# A nanobody against a Negativicutes thioesterase domain

This site asked a binder to cover greasy and charged groups lying side by side. Helices and strands presented hydrocarbon surfaces among glutamates and histidines, which are costly to bury without polar partners. The target was a thioesterase domain-containing protein from Negativicutes, possibly just one domain of it, and the binder was a nanobody. Every structure and binding outcome here was computed, not measured.

Target sequence: MDFPLTQRQQEIIRFYHLNPFIEYLHAAVVPKPDGTVELRLTIEPEHTNLYNIVHGGVLMTLVDTAMGAAALARNKKVVTMSLSMDFMHAVPLAKTIIATGICLHDGKHAMTLESEIKDEDGKIYAKGHGTFYVLGKFLEDEE

Starting nanobody: DVQLQASGGGSVQAGGSLRLSCVASQNILADAQAGWYRQVPGSQRERVALIGSYRIYYAGSVEGRFTISRDNAKNSIYLQMNNLKPEDSAVYYCRAIYYGDYWGQGTQVTVSS

Residues are numbered sequentially along each chain, not by an antibody scheme. In the starting model, the binder's CDR2 loop lay against target L18, P20 and E23, while CDR3 reached target I13, H17 and A28. Binder Q33 and R47 hydrogen-bonded to target H26, and binder R47 and R95 formed salt bridges with target E44. A script chose the mutations, applying each set to the baseline, the best design up to that point.

## CDR3 and the target's strands

Trial 1 changed G to N at position 52, I to L at position 97 and Y to E at position 99, and came out far behind in the prediction. The binder could no longer be placed reliably. Previously, G52 had grazed target E23, I97 had rested against target H26 and A28, and Y99 had met target M1, I13 and P31. No single mutation could be blamed.

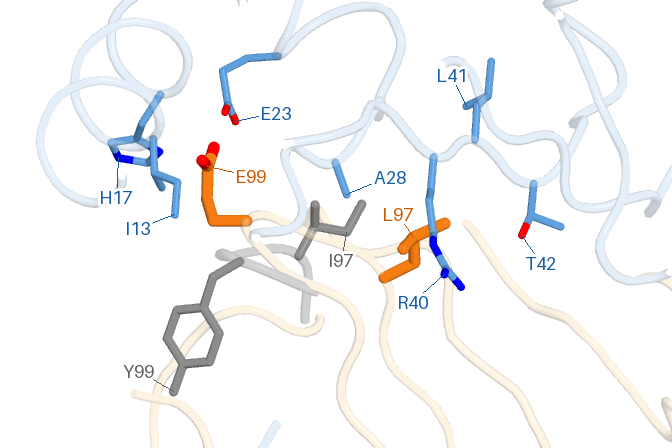
Y to E at position 99 and I to L at position 97, near target I13, H17 and A28, with old side chains gray, new ones orange and target residues blue. These views use one predicted model apiece and draw its polar contacts as dashes; the text follows the consensus of the predictions, so the two can differ.

Trial 2, D to I at position 101, was predicted to be harmful. The aspartate had only brushed target A28 and T42, whereas isoleucine lay against target A28 and R40. Binder Q33 and R47 lost some packing elsewhere. A hydrocarbon may be a poorer neighbor than an acid for the positively charged R40.

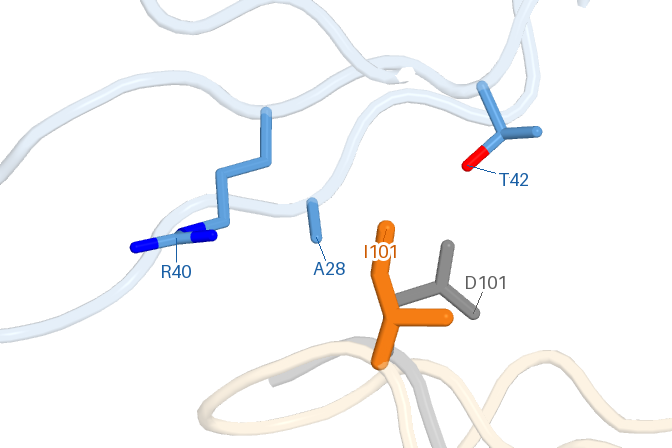
D to I at position 101, with target A28, R40 and T42.

Trial 3 combined S to N at position 53 with G to F at position 100, and the calculation favored it. Position 53 kept its backbone hydrogen bond to target E23. The new ring at 100 settled against target V30, which glycine had hardly reached, and binder Y57 gained contact with target H26. Covering the valine was a plausible benefit, though neither mutation was tested alone. Both entered the baseline.

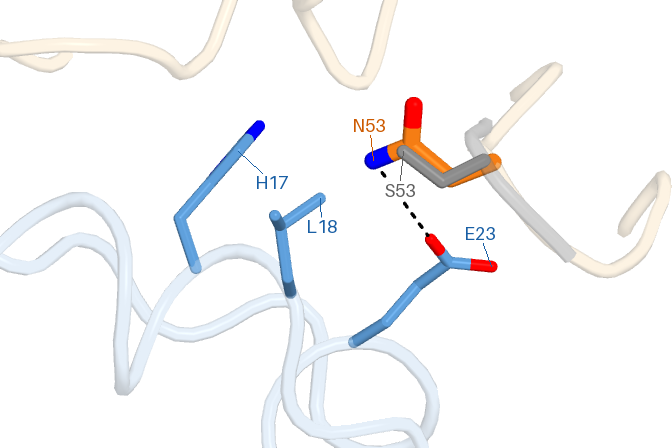
S to N at position 53, with target H17, L18 and E23.

Trial 4, A to P at position 32 with D to G at position 101, fell far behind in the prediction. Proline gained contact with target H17, while glycine gave up a faint touch on target A28. Binder Q33 lost its hydrogen bond to target H26, and binder R47 its salt bridge to target E44. Both mutations alter backbone flexibility and may have shifted these polar groups.

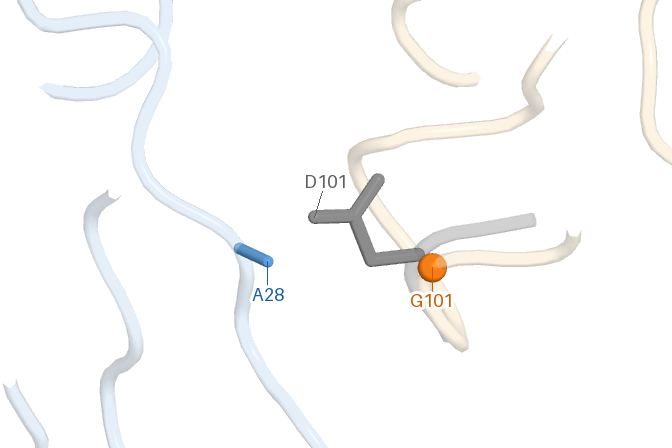
D to G at position 101, with target A28.

## Around target E23 and H26

Trial 5 paired G to D at position 52 with R to K at position 95 and was strongly disfavored by the calculation. No dependable binding pose emerged. G52 had sat beside target E23, where an added acid could bring crowding and repulsion. Lysine kept the charge of R95, near target H26 and E44, but offered less reach and fewer hydrogen-bond donors.

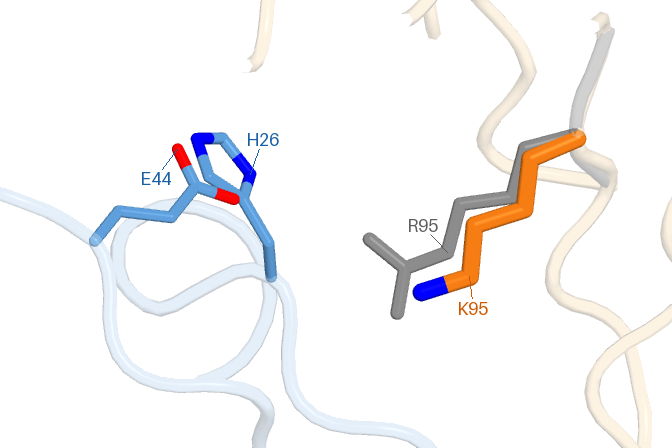
R to K at position 95, with the variant laid onto the earlier pose beside target H26 and E44.

Trial 6 changed N to D at position 53, Y to T at position 57 and F to Y at position 100, and came out behind in the prediction. D53 hydrogen-bonded to target H17 but brought negative charge close to target E23. T57 lost the tyrosine's contacts with target E23, Y24 and H26. These costs, and the loss of binder Q33's bond to H26, may have outweighed a new hydrogen bond from Y100 to target R40.

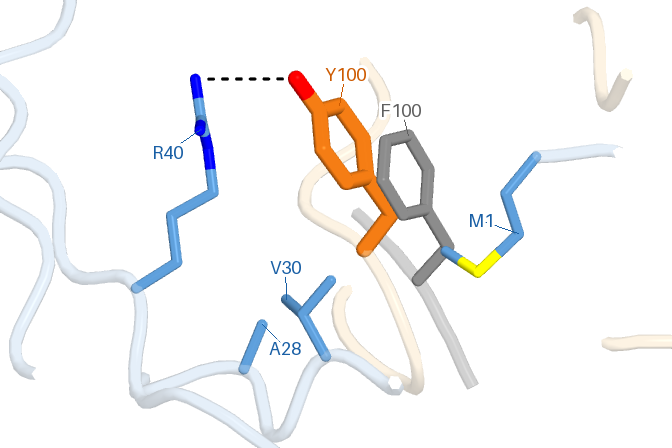
F to Y at position 100, with target M1, A28, V30 and R40.

## The helical face

Trial 7, Y to D at position 99, was predicted to be helpful. Tyrosine had contacted target L5 and I13, and aspartate met target M1 and I13. An acid beside nonpolar residues does not readily explain a gain. The benefit may have been indirect, since binder N53 gained a hydrogen bond to the backbone of target H17. D99 was carried forward.

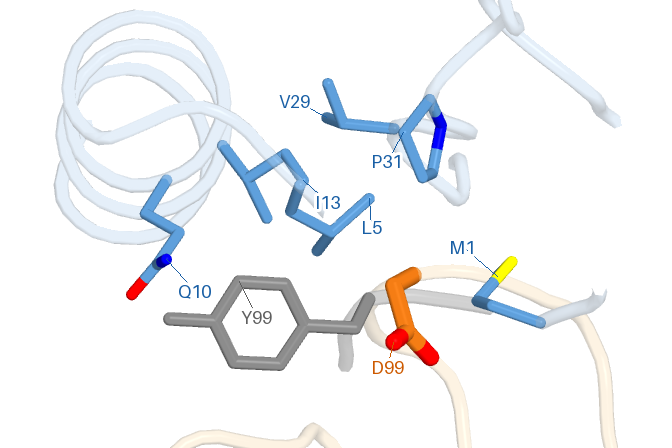
Y to D at position 99, with target M1, L5, I13 and P31.

Trial 8 made D to N at position 31, Q to D at position 33 and N to S at position 53, a set the calculation strongly disfavored. The complex had no trustworthy arrangement. D31 had only skimmed target R14, but Q33 had bonded to target H26 and the backbone of E23, and N53 to the backbone of target H17. Aspartate is shorter than glutamine and lacks its side-chain donor, making position 33 a reasonable but unproven suspect.

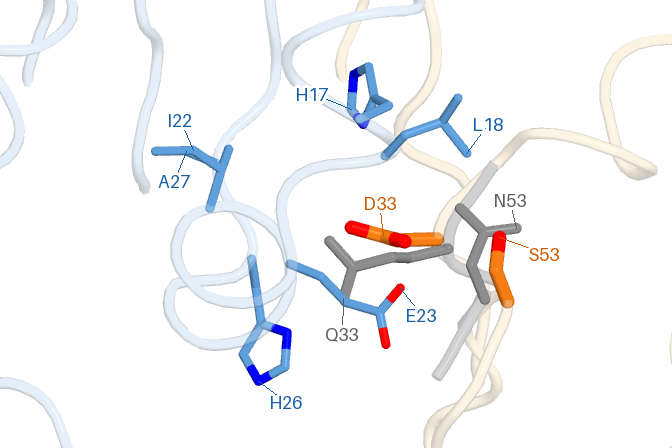
Q to D at position 33 and N to S at position 53, with the variant laid onto the earlier pose near target H17, E23 and H26.

Trial 9 introduced Y to L at position 54, Y to H at position 57 and Y to F at position 98, and came out far behind in the prediction. The tyrosines had covered target L18, P20 and E23 (from 54), H26 (from 57), and I13 and H17 (from 98). Their replacements met a different patch, target C103, L104, H109 and E114. This move suggested that the original fit had been undermined.

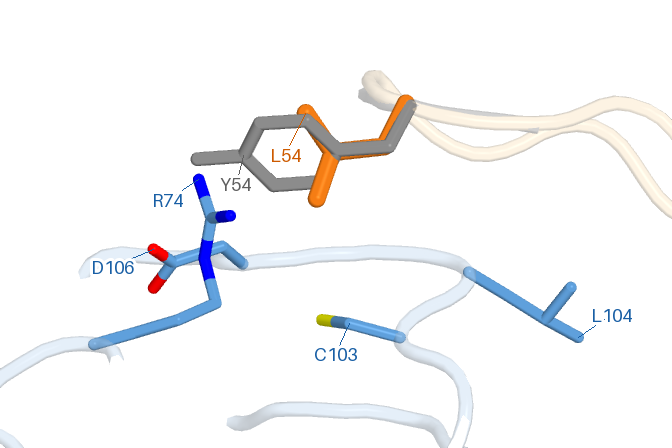
Y to L at position 54, with the old binder laid onto the new pose near target C103 and L104.

Trial 10 changed L to N at position 50, Y to F at position 54 and R to F at position 55, and came out ahead in the prediction. N50 stayed against target H26. F54 lost tyrosine's hydrogen bond to target L18 but still covered L18, P20 and E23. R55 had offered only a backbone bond to E23, to which F55 added packing against target P20, E23 and Y24. Binder Q33 and Y37 also gained contacts with H26. Aromatic rings suit proline and tyrosine surfaces, but the credit could not be divided. All three mutations joined the baseline.

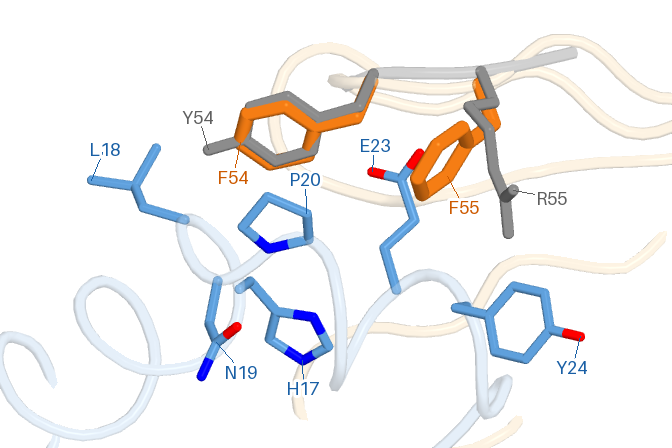
Y to F at position 54 and R to F at position 55, with target L18, P20, E23 and Y24.

Trial 11, with F to N at position 55, Y to R at position 98 and D to W at position 99, was predicted to be very harmful. N55 added a hydrogen bond to target E23 but uncovered target P20 and Y24. R98 lost contact with target I13 and the backbone pairing with target V29. W99, despite its bulk, met the same target residues as aspartate. Lost nonpolar coverage probably contributed.

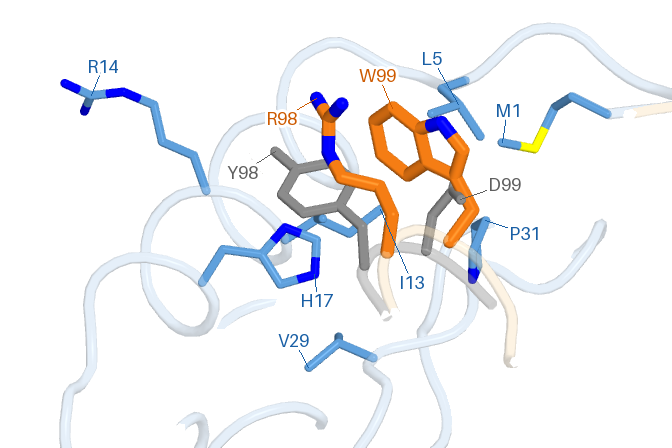
D to W at position 99 and Y to R at position 98, with target M1, I13, H17 and V29.

## The edge by target R40

Trial 12, D to E at position 101, was predicted to be harmless, finishing about level. The longer acid turned faint contacts into a salt bridge with target R40 and a hydrogen bond to target T42. However, binder R47 lost its salt bridge to target E46, and binder N53 its bond to target H17. Gains and losses may have cancelled, and the baseline kept D101.

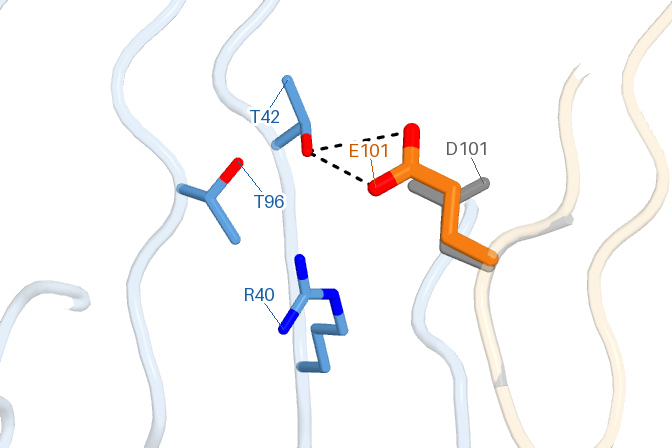
D to E at position 101, with target R40, T42 and T96.

Trial 13 combined G to S at position 52 with D to E at position 101 and was disfavored by the calculation. E101 bonded as before, and its neutral result alone pointed to the serine. S52 still only grazed target E23, while neighboring binder N53 lost its backbone bond to that residue. Even a small side chain may have distorted the loop.

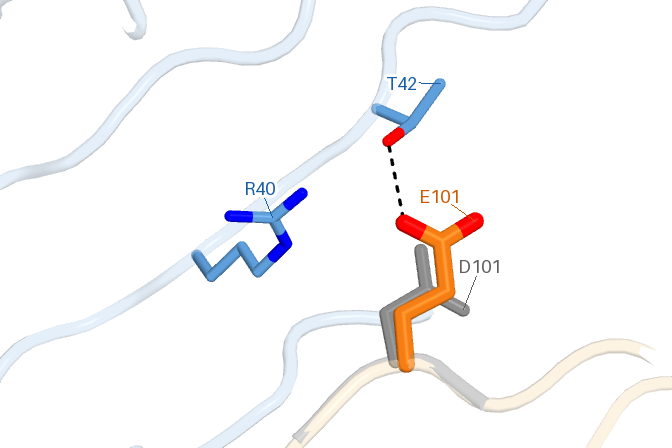
D to E at position 101, with target R40 and T42.

Trial 14 changed F to E at position 55, Y to R at position 98 and D to E at position 101, and landed far behind in the prediction. E101 again reached target R40 and T42. E55 gave up packing against target P20, E23 and Y24, and R98 against target I13 and H17. Both kept their backbone hydrogen bonds, suggesting that the rings themselves mattered, at one position or both.

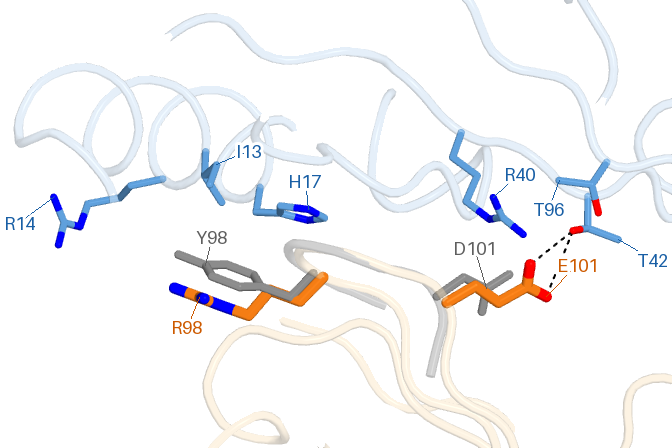
Y to R at position 98 and D to E at position 101, with target I13, H17, R40 and T42.

Trial 15, D to G at position 101, was predicted to be very harmful. Only faint contacts with target A28, R40 and T42 vanished locally, but binder Q33 and Y37 lost their hydrogen bonds to target H26, and binder N50 its contact there. With glutamate tolerated and isoleucine disfavored, the inference was that an acid here helps hold the loop in position.

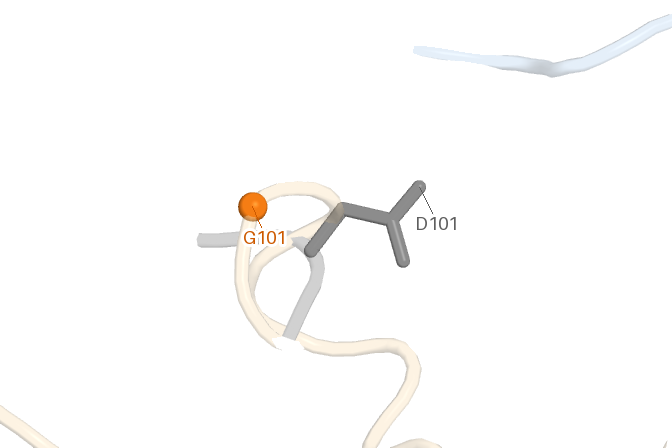
D to G at position 101, with the old binder laid onto the new pose and no target residue close enough to draw.

## Packing beside target H26 and P20

Trial 16 paired I to F at position 97 with Y to L at position 102, and the calculation strongly disfavored it. F97 added target A27 to isoleucine's contacts with target H26 and A28, but binder Q33 lost hold of H26. The ring may have crowded it. Neither residue at 102 steadily touched the target, though an effect within the binder remained possible.

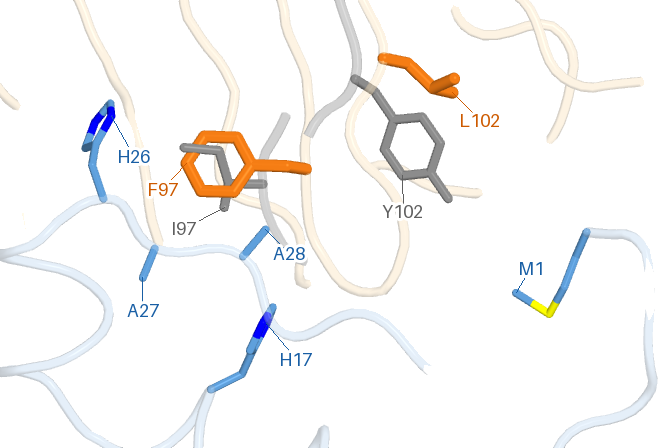
I to F at position 97 and Y to L at position 102, with target H26, A27 and A28.

Trial 17 made N to E at position 53, F to Y at position 55 and D to T at position 99, and came out behind in the prediction. Y55 preserved phenylalanine's contacts, and T99 traded target M1 for P31. E53 lost the bond to the backbone of target H17, which glutamate's side chain cannot donate, and binder Q33 lost its bond to target H26. These losses offered a possible explanation.

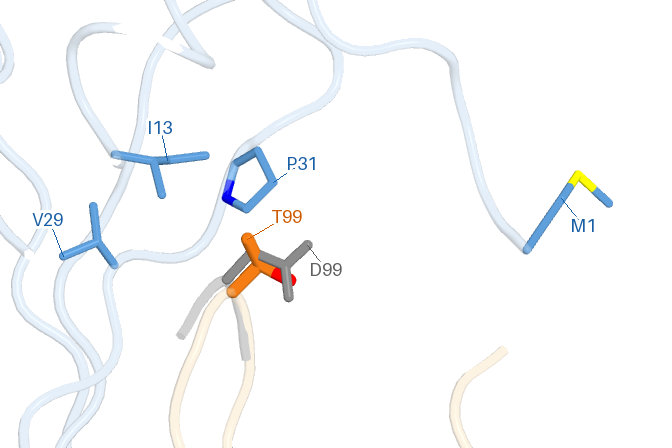
D to T at position 99, with target M1, I13, V29 and P31.

Trial 18, F to L at position 54 with I to F at position 97, was strongly disfavored by the calculation. L54 no longer reached target L18, F97 lost target A28, and binder F55 slipped off target Y24. Each mutation had appeared in an earlier disfavored set, but neither was tested alone.

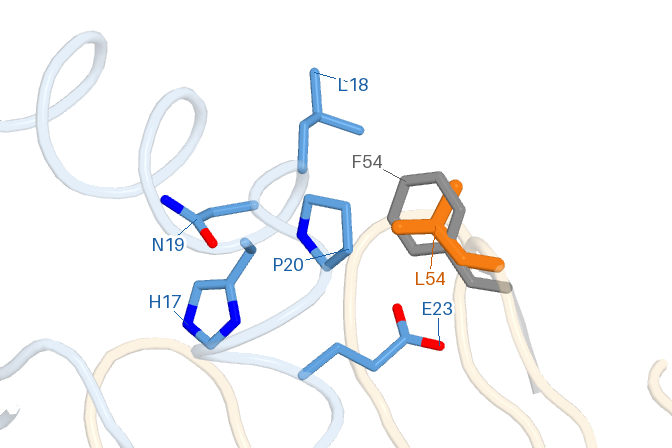
F to L at position 54, with target L18, P20 and E23.

## The whole interface

The best design was the baseline from trial 10, carrying N50, N53, F54, F55, D99 and F100. It came out far ahead of the start in the prediction, with a confidently modelled interface.

Final nanobody: DVQLQASGGGSVQAGGSLRLSCVASQNILADAQAGWYRQVPGSQRERVANIGNFFIYYAGSVEGRFTISRDNAKNSIYLQMNNLKPEDSAVYYCRAIYDFDYWGQGTQVTVSS

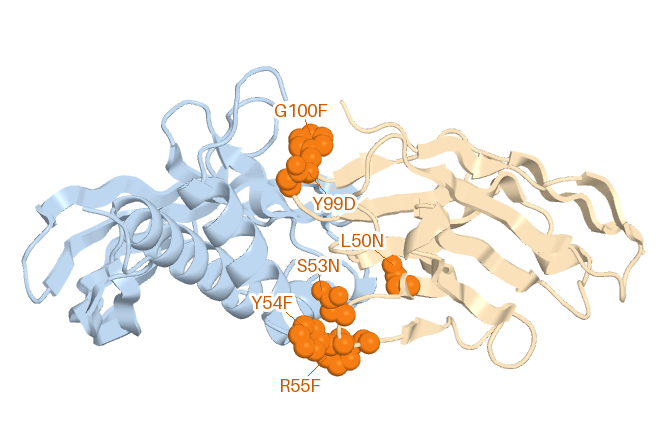
The final complex, with the target pale blue, the binder pale orange and side chains that differ from the start as orange spheres.

## What this target wants

The predictions favor aromatic coverage around a polar center. Binder F54 and F55 covered target L18, P20, E23 and Y24, binder Y98 covered target I13 and H17, and binder F100 met target V30. Compact, branched I97 fitted against target H26 and A28.

At the center, they favor keeping binder Q33, Y37 and R47 as hydrogen-bond partners for target H26, with binder R47 and R95 supplying positive charge to the acidic patch at target E44 and E46. They also favor glycine at binder position 52, a neutral donor such as asparagine at 53, aspartate at 99 and an acid at 101.

The modelled results argue against acids at binder positions 52, 53 and 55 near target E23, nonaromatic residues at 54, 55 and 98, a ring at 97, and glycine or isoleucine at 101. Except at 101, these warnings rest on combined mutations. Every design that lost binder Q33's hydrogen bond to target H26 came out behind, so the predictions favor preserving that bond over adding contacts at the edge.